# Substitutions in a nanobody modelled against a YdcF family protein

The target is a YdcF family protein from Geodermatophilaceae.

Target sequence: MPSRGEGGAAPRVRPRWAVLRRRRTWVAAAAGGAVLVTGAALHYLVFPSSDPGLPADAVVVLAGDPEVRLPVALQLAGAGPGLLVVSAADGEVNAPARALCEAPPRDVVVLCFEPEAPQSTRTEAQAIGELVEERGWTHVTVVTSTFHMARADLLVGRCTDAEVAVVEARPRLSGVQWARQVAAEVGGLGGALFSDPC

Starting nanobody (both chains are numbered sequentially): QVQLQESGGGLVQPGGSLRLSCAASGTGSNLFFAGWYRQAPGKERELVASIFGEDYIDYAESVEGRFTISRDNVKNTLYLQMNSLKPEDTAMYYCRDYSTNSWGQGTQVTVSS

Predicted structure:
């Protein structure tokens, strides 16, 4: 039988499909990461689980969004402990909350505090912790805007051994306003996770 | 800037009715958080009724069941319907917008035989 000779070797070139597969792998990983980050933001900041809020020894309303927060907090305090704790933080936006301090409704006892300057959710949390210890409360409900619930839970929870429930007050926001609030809260959560405790 | 104008006061016999109105004008006043106050001669100003948002309404014990607070969002007007009026309801009645911390000039209600 005649034998065949083998031809010469061609230069080795990396196949272009291997480069395209690596690009598609990186694009798929980036898309998967974006889906997970978006899903986490939707789950924790946009559509968080709200606690039932009762029973509680006191209902606390954090300063901000008074048209959103105050109706929820008043109804919850009236249905439960009959005690509403109000952050009397400065500023014209918070004027309706301070008005409750001046003219409390008949069916709810209103207790107001001024957070220490510079006023922030952290100084509100510190004041709440002092009130809880002073009054001997074991269950406290905090009312705040939907996007703020996670940071409020973290900061208030650091300042007290009491059980903290967080109840949402859902604002009516556009998609752009929601994105702004989520971005701000992600930044605030990041700062809080790497800061001192209470 | 924000102006609150009360109206609807007057002289009425015991057991009669009046409806007070508070019309808000100017930027920023929507009467979403608002109340009615009264001041009798020689007495301090007291809260009569308050409305906080859509659903939270509170009344002084002395007027509960007789007075009704309401708001017309289209007219930007707060109301106080006063029924079964008594001589002790005689006072100057004031409207307050909590969002702007504004007061009206008042409207006199006199309940007399």
């Amino acid at each position: 039988m005649p034998s065949r000779g083998e031809g010469g070797a061609a230069p080795r070139v990396r196949p272009r499909w291997a480069v395209l597969r690596r690009r598609r792998t990186w694009v798929a990983a980036a898309a998967g990461g974006a889906v997970l980050v978006t899903g986490a933001a939707l789950h924790y900041l946009v559509f968080p689980s709200s606690d039932p809020g009762l029973p509680a020894d006191a209902v606390v309303v954090l300063a901000g969004d008074p048209e959103v927060r105050l109706p929820v907090a008043l109804q919850l305090a009236g249905a439960g402990p009959g005690l509403l704790v109000v952050s009397a933080a400065d500023g014209e936006v918070n004027a309706p909350a301070r008005a409750l301090c001046e003219a409390p409704p008949r069916d709810v006892v209103v207790l107001c505090f001024e957070p220490e300057a510079p006023q922030s959710t952290r100084t509100e949390a510190q004041a709440i912790g002092e009130l809880v210890e002073e009054r001997g409360w074991t269950h406290v409900t905090v009312v705040t805007s939907t996007f703020h619930m996670a940071r409020a839970d973290l900061l208030v929870g650091r300042c007290t051994d009491a059980e903290v429930a967080v109840v949402e007050a859902r604002p009516r926001l556009s998609g752009v306003q929601w994105a702004r609030q989520v971005a701000a809260e992600v930044g605030g959560l990041g700062g809080a996770l790497f800061s001192d405790p209470c | 800037q924000v102006q609150l104008q009360e109206s609807g006061g007057g002289l009425v016999q015991p057991g009669g009715s009046l409806r007070l109105s508070c019309a808000a004008s100017g930027t920023g006043s929507n009467l979403f958080f608002a109340g009615w106050y009264r001041q009798a001669p020689g007495k301090e100003r007291e809260l009569v009724a308050s409305i906080f948002g859509e659903d939270y309404i509170d009344y002084a014990e002395s007027v509960e069941g007789r007075f009704t607070i309401s708001r017309d969002n289209v007219k930007n007007t707060l109301y106080l319907q006063m029924n079964s009026l008594k001589p002790e309801d005689t006072a100057m009645y004031y409207c307050r917008d909590y969002s702007t911390n504004s007061w009206g000039q008042g409207t006199q209600v006199t309940v007399s035989s």

Every structure and binding outcome described here is a computational prediction, not a measurement.

## Trial 1: N30→R, D58→E, Y98→K

With N30→R, D58→E and Y98→K, the nanobody underperforms in silico, and the starting design remains the parent. No reliable pose emerges, so only the old contacts offer clues. In CDR2, D58 lies near the target's acidic D107, and glutamate preserves that like charge. In CDR3, lysine replaces a ring resting on target A99, which may sacrifice nonpolar contact.

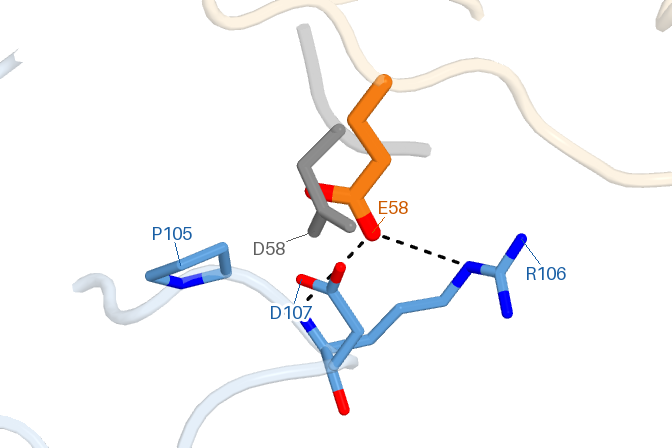
Binder D58→E beside target P105, R106 and D107, with the old side chain gray, the new one orange and target residues blue. The close-ups each come from a single predicted structure, whose polar contacts are dashed; some don't hold up in repeat predictions, and the text doesn't count them.

## Trial 2: F52→I, D58→N, Y59→R, Y98→F

The modelled interface improves greatly with F52→I, D58→N, Y59→R and Y98→F, and this variant becomes the parent. N58 keeps aspartate's hydrogen bond to the backbone of target R106 while removing the negative charge near D107, a plausible source of the gain. R59 forms a backbone hydrogen bond with target R106, which tyrosine only grazed.

The smaller I52 retains target L74 but releases L100, and F98 rests on target A103 instead of A99. In CDR1, F32 gains target P71 as F33 leaves P66 and E67. No single substitution can be credited.

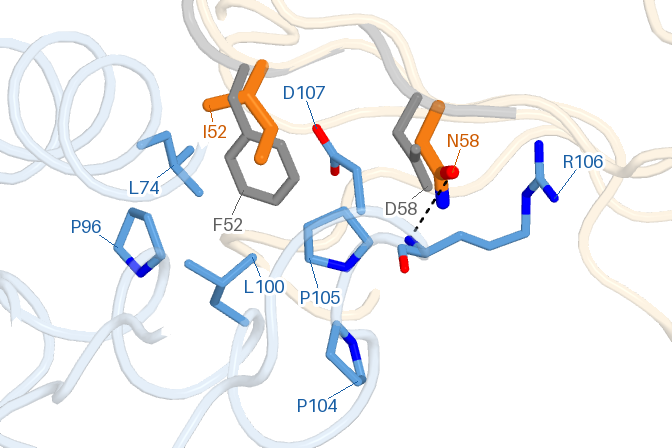
Binder D58→N and F52→I among target L74, L100 and P104 to D107.

## Trial 3: F33→Y, E54→D

The pair F33→Y and E54→D comes out ahead in the prediction and is carried forward. Tyrosine preserves the ring's packing on target A99 and L100 and adds a hydrogen bond to the backbone of A103. Because position 54 has no stable target contact before or after, the new hydroxyl is the likelier explanation. Binder S99 also gains target A95, while framework E64 loses its salt bridge to target R106.

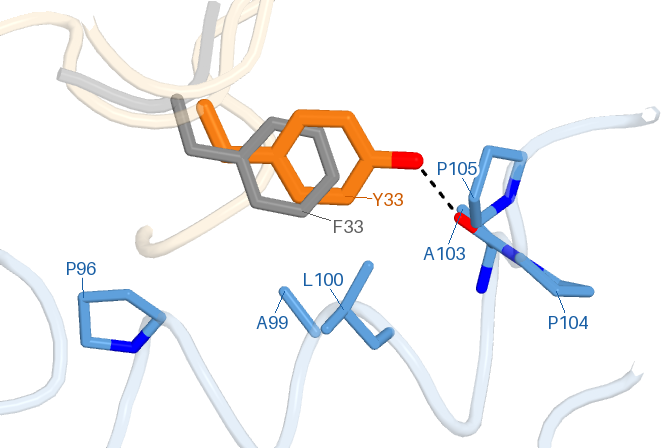
Binder F33→Y with target A99, L100, A103 and neighbouring prolines.

## Trial 4: F32→S, R59→L

Together, F32→S and R59→L are predicted to be very harmful, and the parent is retained. The variant has no dependable pose. In the parent, F32 covers target P66, E67, L70 and P71, a largely nonpolar helical patch that serine is probably too small and polar to fill. Leucine could still make the backbone hydrogen bond of position 59, making the lost ring the stronger suspect.

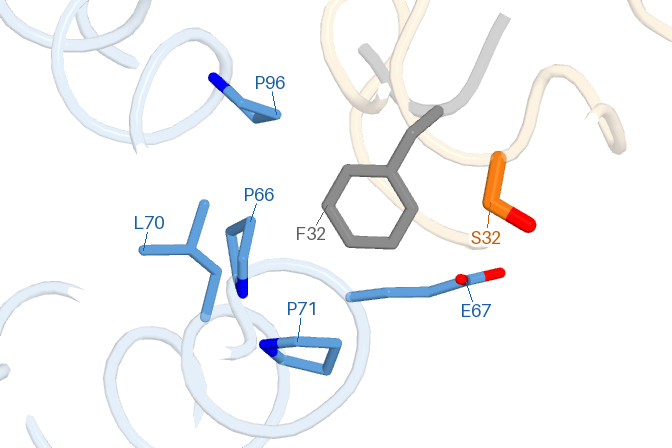
Binder F32→S against target P66, E67, L70 and P71.

## Trial 5: Y33→F, N58→H, S99→V

Under Y33→F, N58→H and S99→V, the modelled interface deteriorates sharply, so none is kept. F33 still packs against the target but cannot hydrogen-bond to A103. H58 merely leans on target R106, whereas the parent's asparagine bonds to both its backbone and D107. The pose shifts, and binder R59 loses its bond too. Since V99 touches target A95 and P96 just as serine does, the missing polar contacts seem the likelier cause.

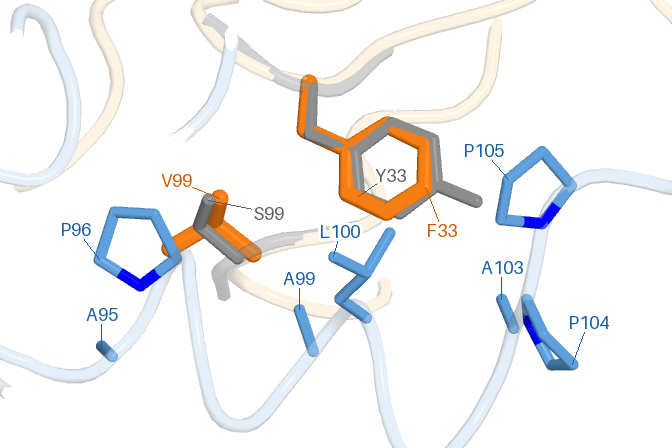
Binder Y33→F and S99→V near target A95, P96, A99, L100 and A103.

## Trial 6: F32→S, I52→S, N58→S, S99→N

The variant carrying F32→S, I52→S, N58→S and S99→N falls far behind in the prediction and is discarded. Its placement on the target is uncertain. Serines replace the hydrophobic side chains covering target L70, P71 and L74, and S58 may be too short to reproduce asparagine's hydrogen bonds. The effect of N99 cannot be separated from these changes.

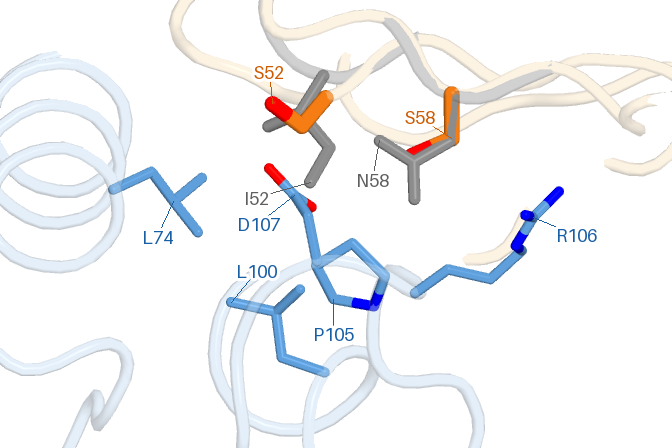
Binder N58→S and I52→S, overlaid on the parent's pose, with target L74, L100 and P105 to D107.

## Trial 7: Y33→P, Y56→I, F98→L

Introducing Y33→P, Y56→I and F98→L yields a design predicted to bind much more weakly, with no credible pose, and the parent stands. Each substitution removes an aromatic ring. Y33 and Y56 combine packing with hydrogen bonds, to target A103 and D107 respectively, which neither replacement side chain can form. Proline may also distort CDR1, and leucine may not reach target A103 as F98 does.

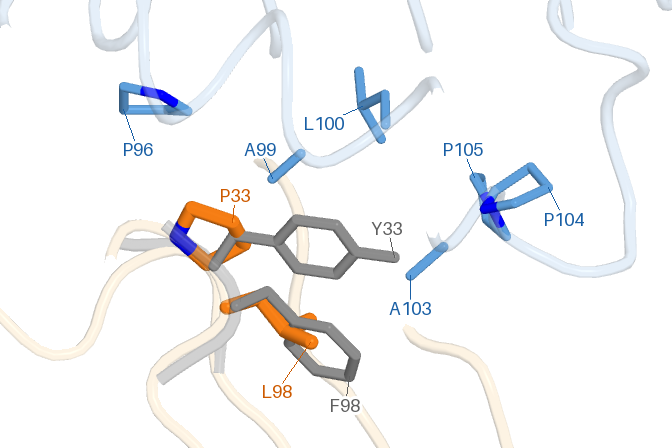
Binder Y33→P and F98→L, superimposed on the parent's pose, near target A99, L100 and A103.

## Trial 8: F32→H, Y33→G, Y56→D

The combination F32→H, Y33→G and Y56→D underperforms severely in silico and is dropped. The model cannot place it with confidence. Histidine offers a more polar ring to target L70 and P71, glycine leaves no side chain to cover A99 and L100, and aspartate would bring a negative charge toward D107. Any of these could contribute.

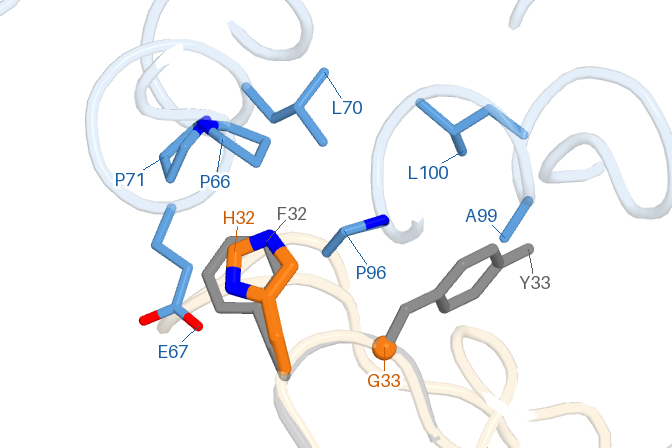
Binder F32→H and Y33→G, laid onto the parent's pose, facing target L70, P71, A99 and L100.

## Trial 9: Y33→F, I52→F, N58→D

Restoring starting residues through Y33→F, I52→F and N58→D is predicted to be strongly harmful, leaving the parent unchanged. F52 touches more of the target than isoleucine does, spanning L70, P71, L74 and L100, but binder F32 loses L70 and S99 loses A95. The hydrogen bonds from position 33 to target A103 and from position 58 to D107 also disappear. Broader packing at one position apparently does not offset these losses.

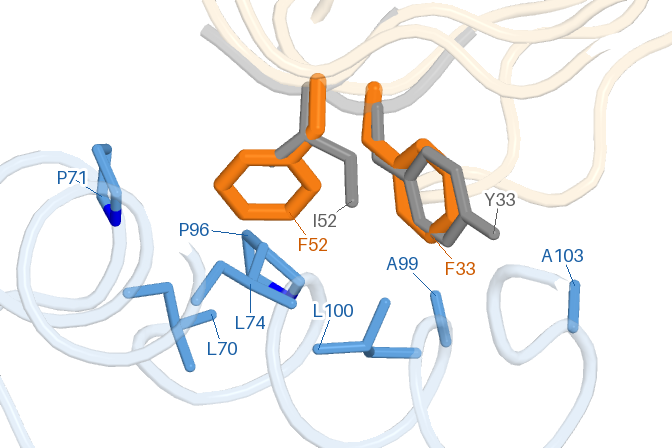
Binder Y33→F and I52→F among target L70, P71, L74, L100 and A103.

## Trial 10: N58→V, F98→L

With N58→V and F98→L, the design comes out well behind in the prediction and is not adopted. Valine lacks the amide of asparagine and only brushes target P105, R106 and D107, forming no hydrogen bond. L98 likewise just skims target A99 and A103. Binder R59 and S99 also let go of target R106 and A95, suggesting that the loosening spreads to neighbouring positions.

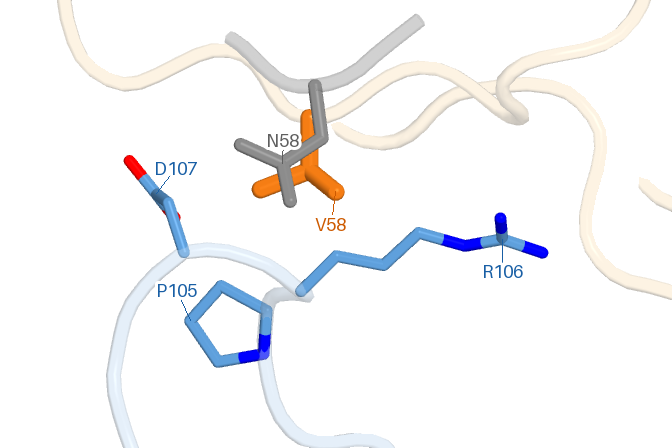
Binder N58→V beside target P105, R106 and D107.

## Trial 11: Y33→M, R59→D

Predicted binding is far weaker after Y33→M and R59→D, so the parent persists. No trustworthy pose is available. Methionine is hydrophobic but lacks the hydroxyl that reaches target A103, while D59 reverses a charge near the loop bearing target R106 and D107. The parent's contacts do not reveal which matters more.

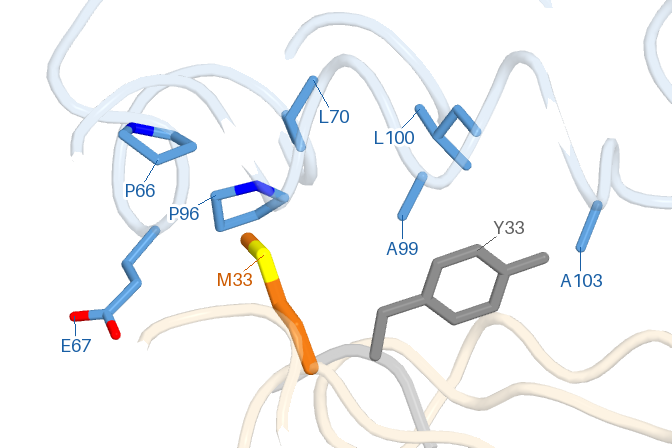
Binder Y33→M with target residues including P96, A99, L100 and A103.

## Trial 12: N30→S, Y56→H, S99→I

The set N30→S, Y56→H and S99→I outperforms the parent in silico and replaces it. S30 maintains the hydrogen bond that asparagine makes to target E67 in the parent. H56 keeps tyrosine's packing on target L74 and its bond to D107 but gives up P105. Binder I52 gains target P105 and L100, perhaps because the smaller ring leaves room, while N58 leaves P105. I99 presents a larger hydrophobic surface than serine to target A95 and P96. Better nonpolar fit is a reasonable inference, although no substitution is isolated.

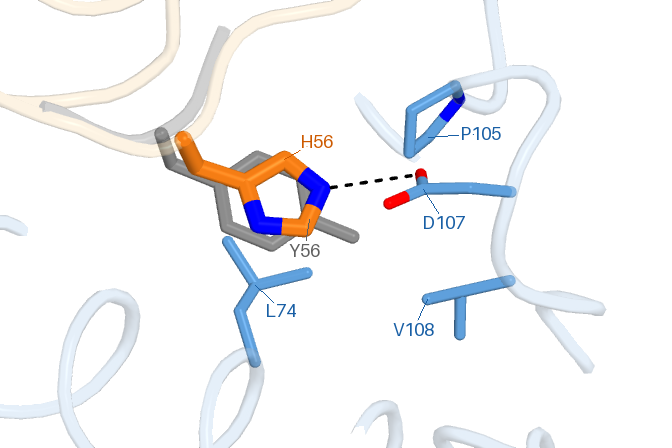
Binder Y56→H with target L74, P105, D107 and V108.

## Trial 13: F32→S, N58→E, I99→T

The modelled interface deteriorates markedly with F32→S, N58→E and I99→T, which are rejected. The variant settles into no convincing pose. Serine and threonine reduce the hydrophobic cover of target L70, P71, A95 and P96, and glutamate would put a like charge where N58 hydrogen-bonds to target D107.

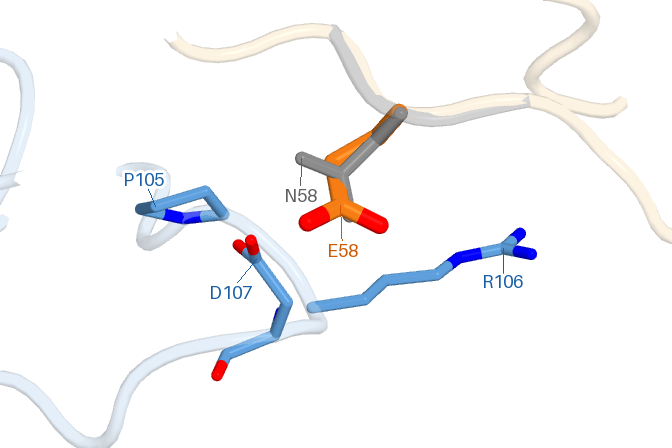
Binder N58→E, overlaid on the parent's pose, beside target P105, R106 and D107.

## Trial 14: Y33→F, I52→L, H56→Y, R59→Y

Although chemically conservative for the most part, Y33→F, I52→L, H56→Y and R59→Y leave the design far behind in the prediction, without a reliable pose, and are set aside. F33 cannot supply the bond to target A103, and leucine's different branching may fit L74, L100 and P105 less well. Y56 was compatible with earlier parents, and R59 now hardly contacts the target, so the old contacts explain the size of the decline only partly.

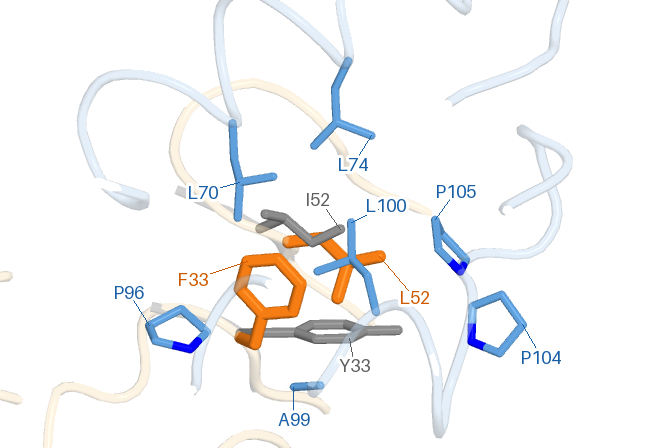
Binder Y33→F and I52→L, superimposed on the parent's pose, near target L74, A99, L100 and P105.

## Trial 15: S30→H, Y33→M, H56→Y, F98→V

A design with S30→H, Y33→M, H56→Y and F98→V is predicted to bind far more weakly, and the parent is kept. H30 loses the bond to target E67. M33 packs on target P96, A99 and L100 without bonding to A103, and V98 scarcely reaches the surface. Y56 keeps its bond to target D107 and adds Q75 and P105, but binder I52 loses L100 and P105, consistent with competition for space. Binder F32 also loses target L70.

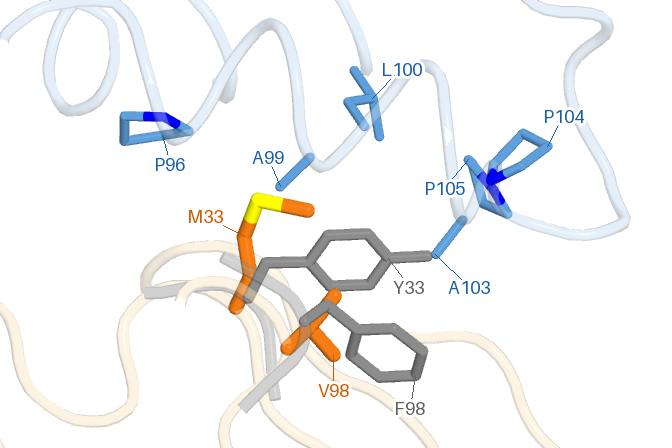
Binder Y33→M and F98→V near target P96, A99, L100 and A103.

## Trial 16: F32→L, Y33→F, N58→S

Finally, F32→L, Y33→F and N58→S underperform by a wide margin in silico and are not retained. No well-defined pose results. Leucine remains hydrophobic but may not match a flat ring against target L70 and P71, while the other substitutions remove the hydroxyl directed at A103 and shorten the side chain bonding to D107.

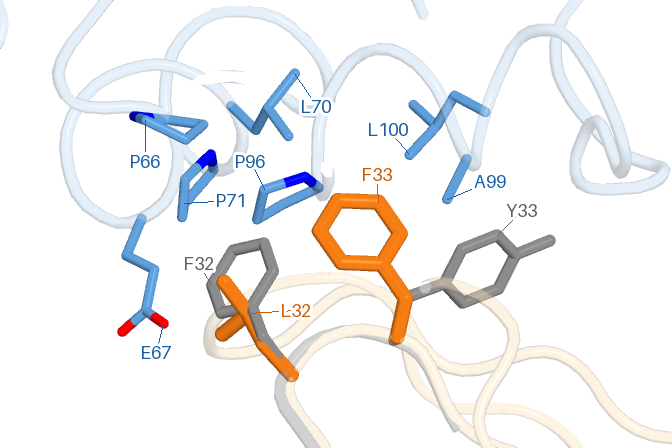
Binder Y33→F and F32→L, laid onto the parent's pose, facing target L70, P71, A99 and L100.

## What the predictions favor

The best design is that of trial 12, which also inherits the substitutions of trials 2 and 3. It comes out far ahead of the start, with a confidently modelled interface.

Final sequence: QVQLQESGGGLVQPGGSLRLSCAASGTGSSLFYAGWYRQAPGKERELVASIIGDDHINRAESVEGRFTISRDNVKNTLYLQMNSLKPEDTAMYYCRDFITNSWGQGTQVTVSS

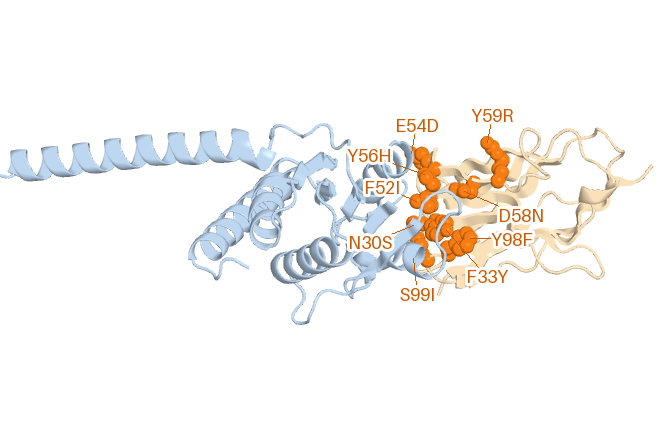
The final complex, with the target pale blue, the binder pale orange and side chains differing from the start shown as orange spheres.

The predictions favor hydrophobic cover of the target's helical surface. Binder F32 lies over target E67, L70 and P71, I52 fits among L74, L100 and P105, I99 covers A95 and P96, and F98 reaches the adjoining A103. Polar groups complement this packing. Binder Y33 combines a ring on target A99 and L100 with a hydrogen bond to the A103 backbone, S30 bonds to E67, and H56 and N58 both bond to D107.

Because substitutions are always tested in groups, the preferences at individual positions remain inferences. They argue against replacing F32, removing the hydroxyl or ring of Y33, putting smaller aliphatic residues at 98, and placing acidic side chains near target D107. At 52 and 56, they favor compact residues that leave room for their neighbours, and at 58, a neutral amide able to hydrogen-bond to the target's loop.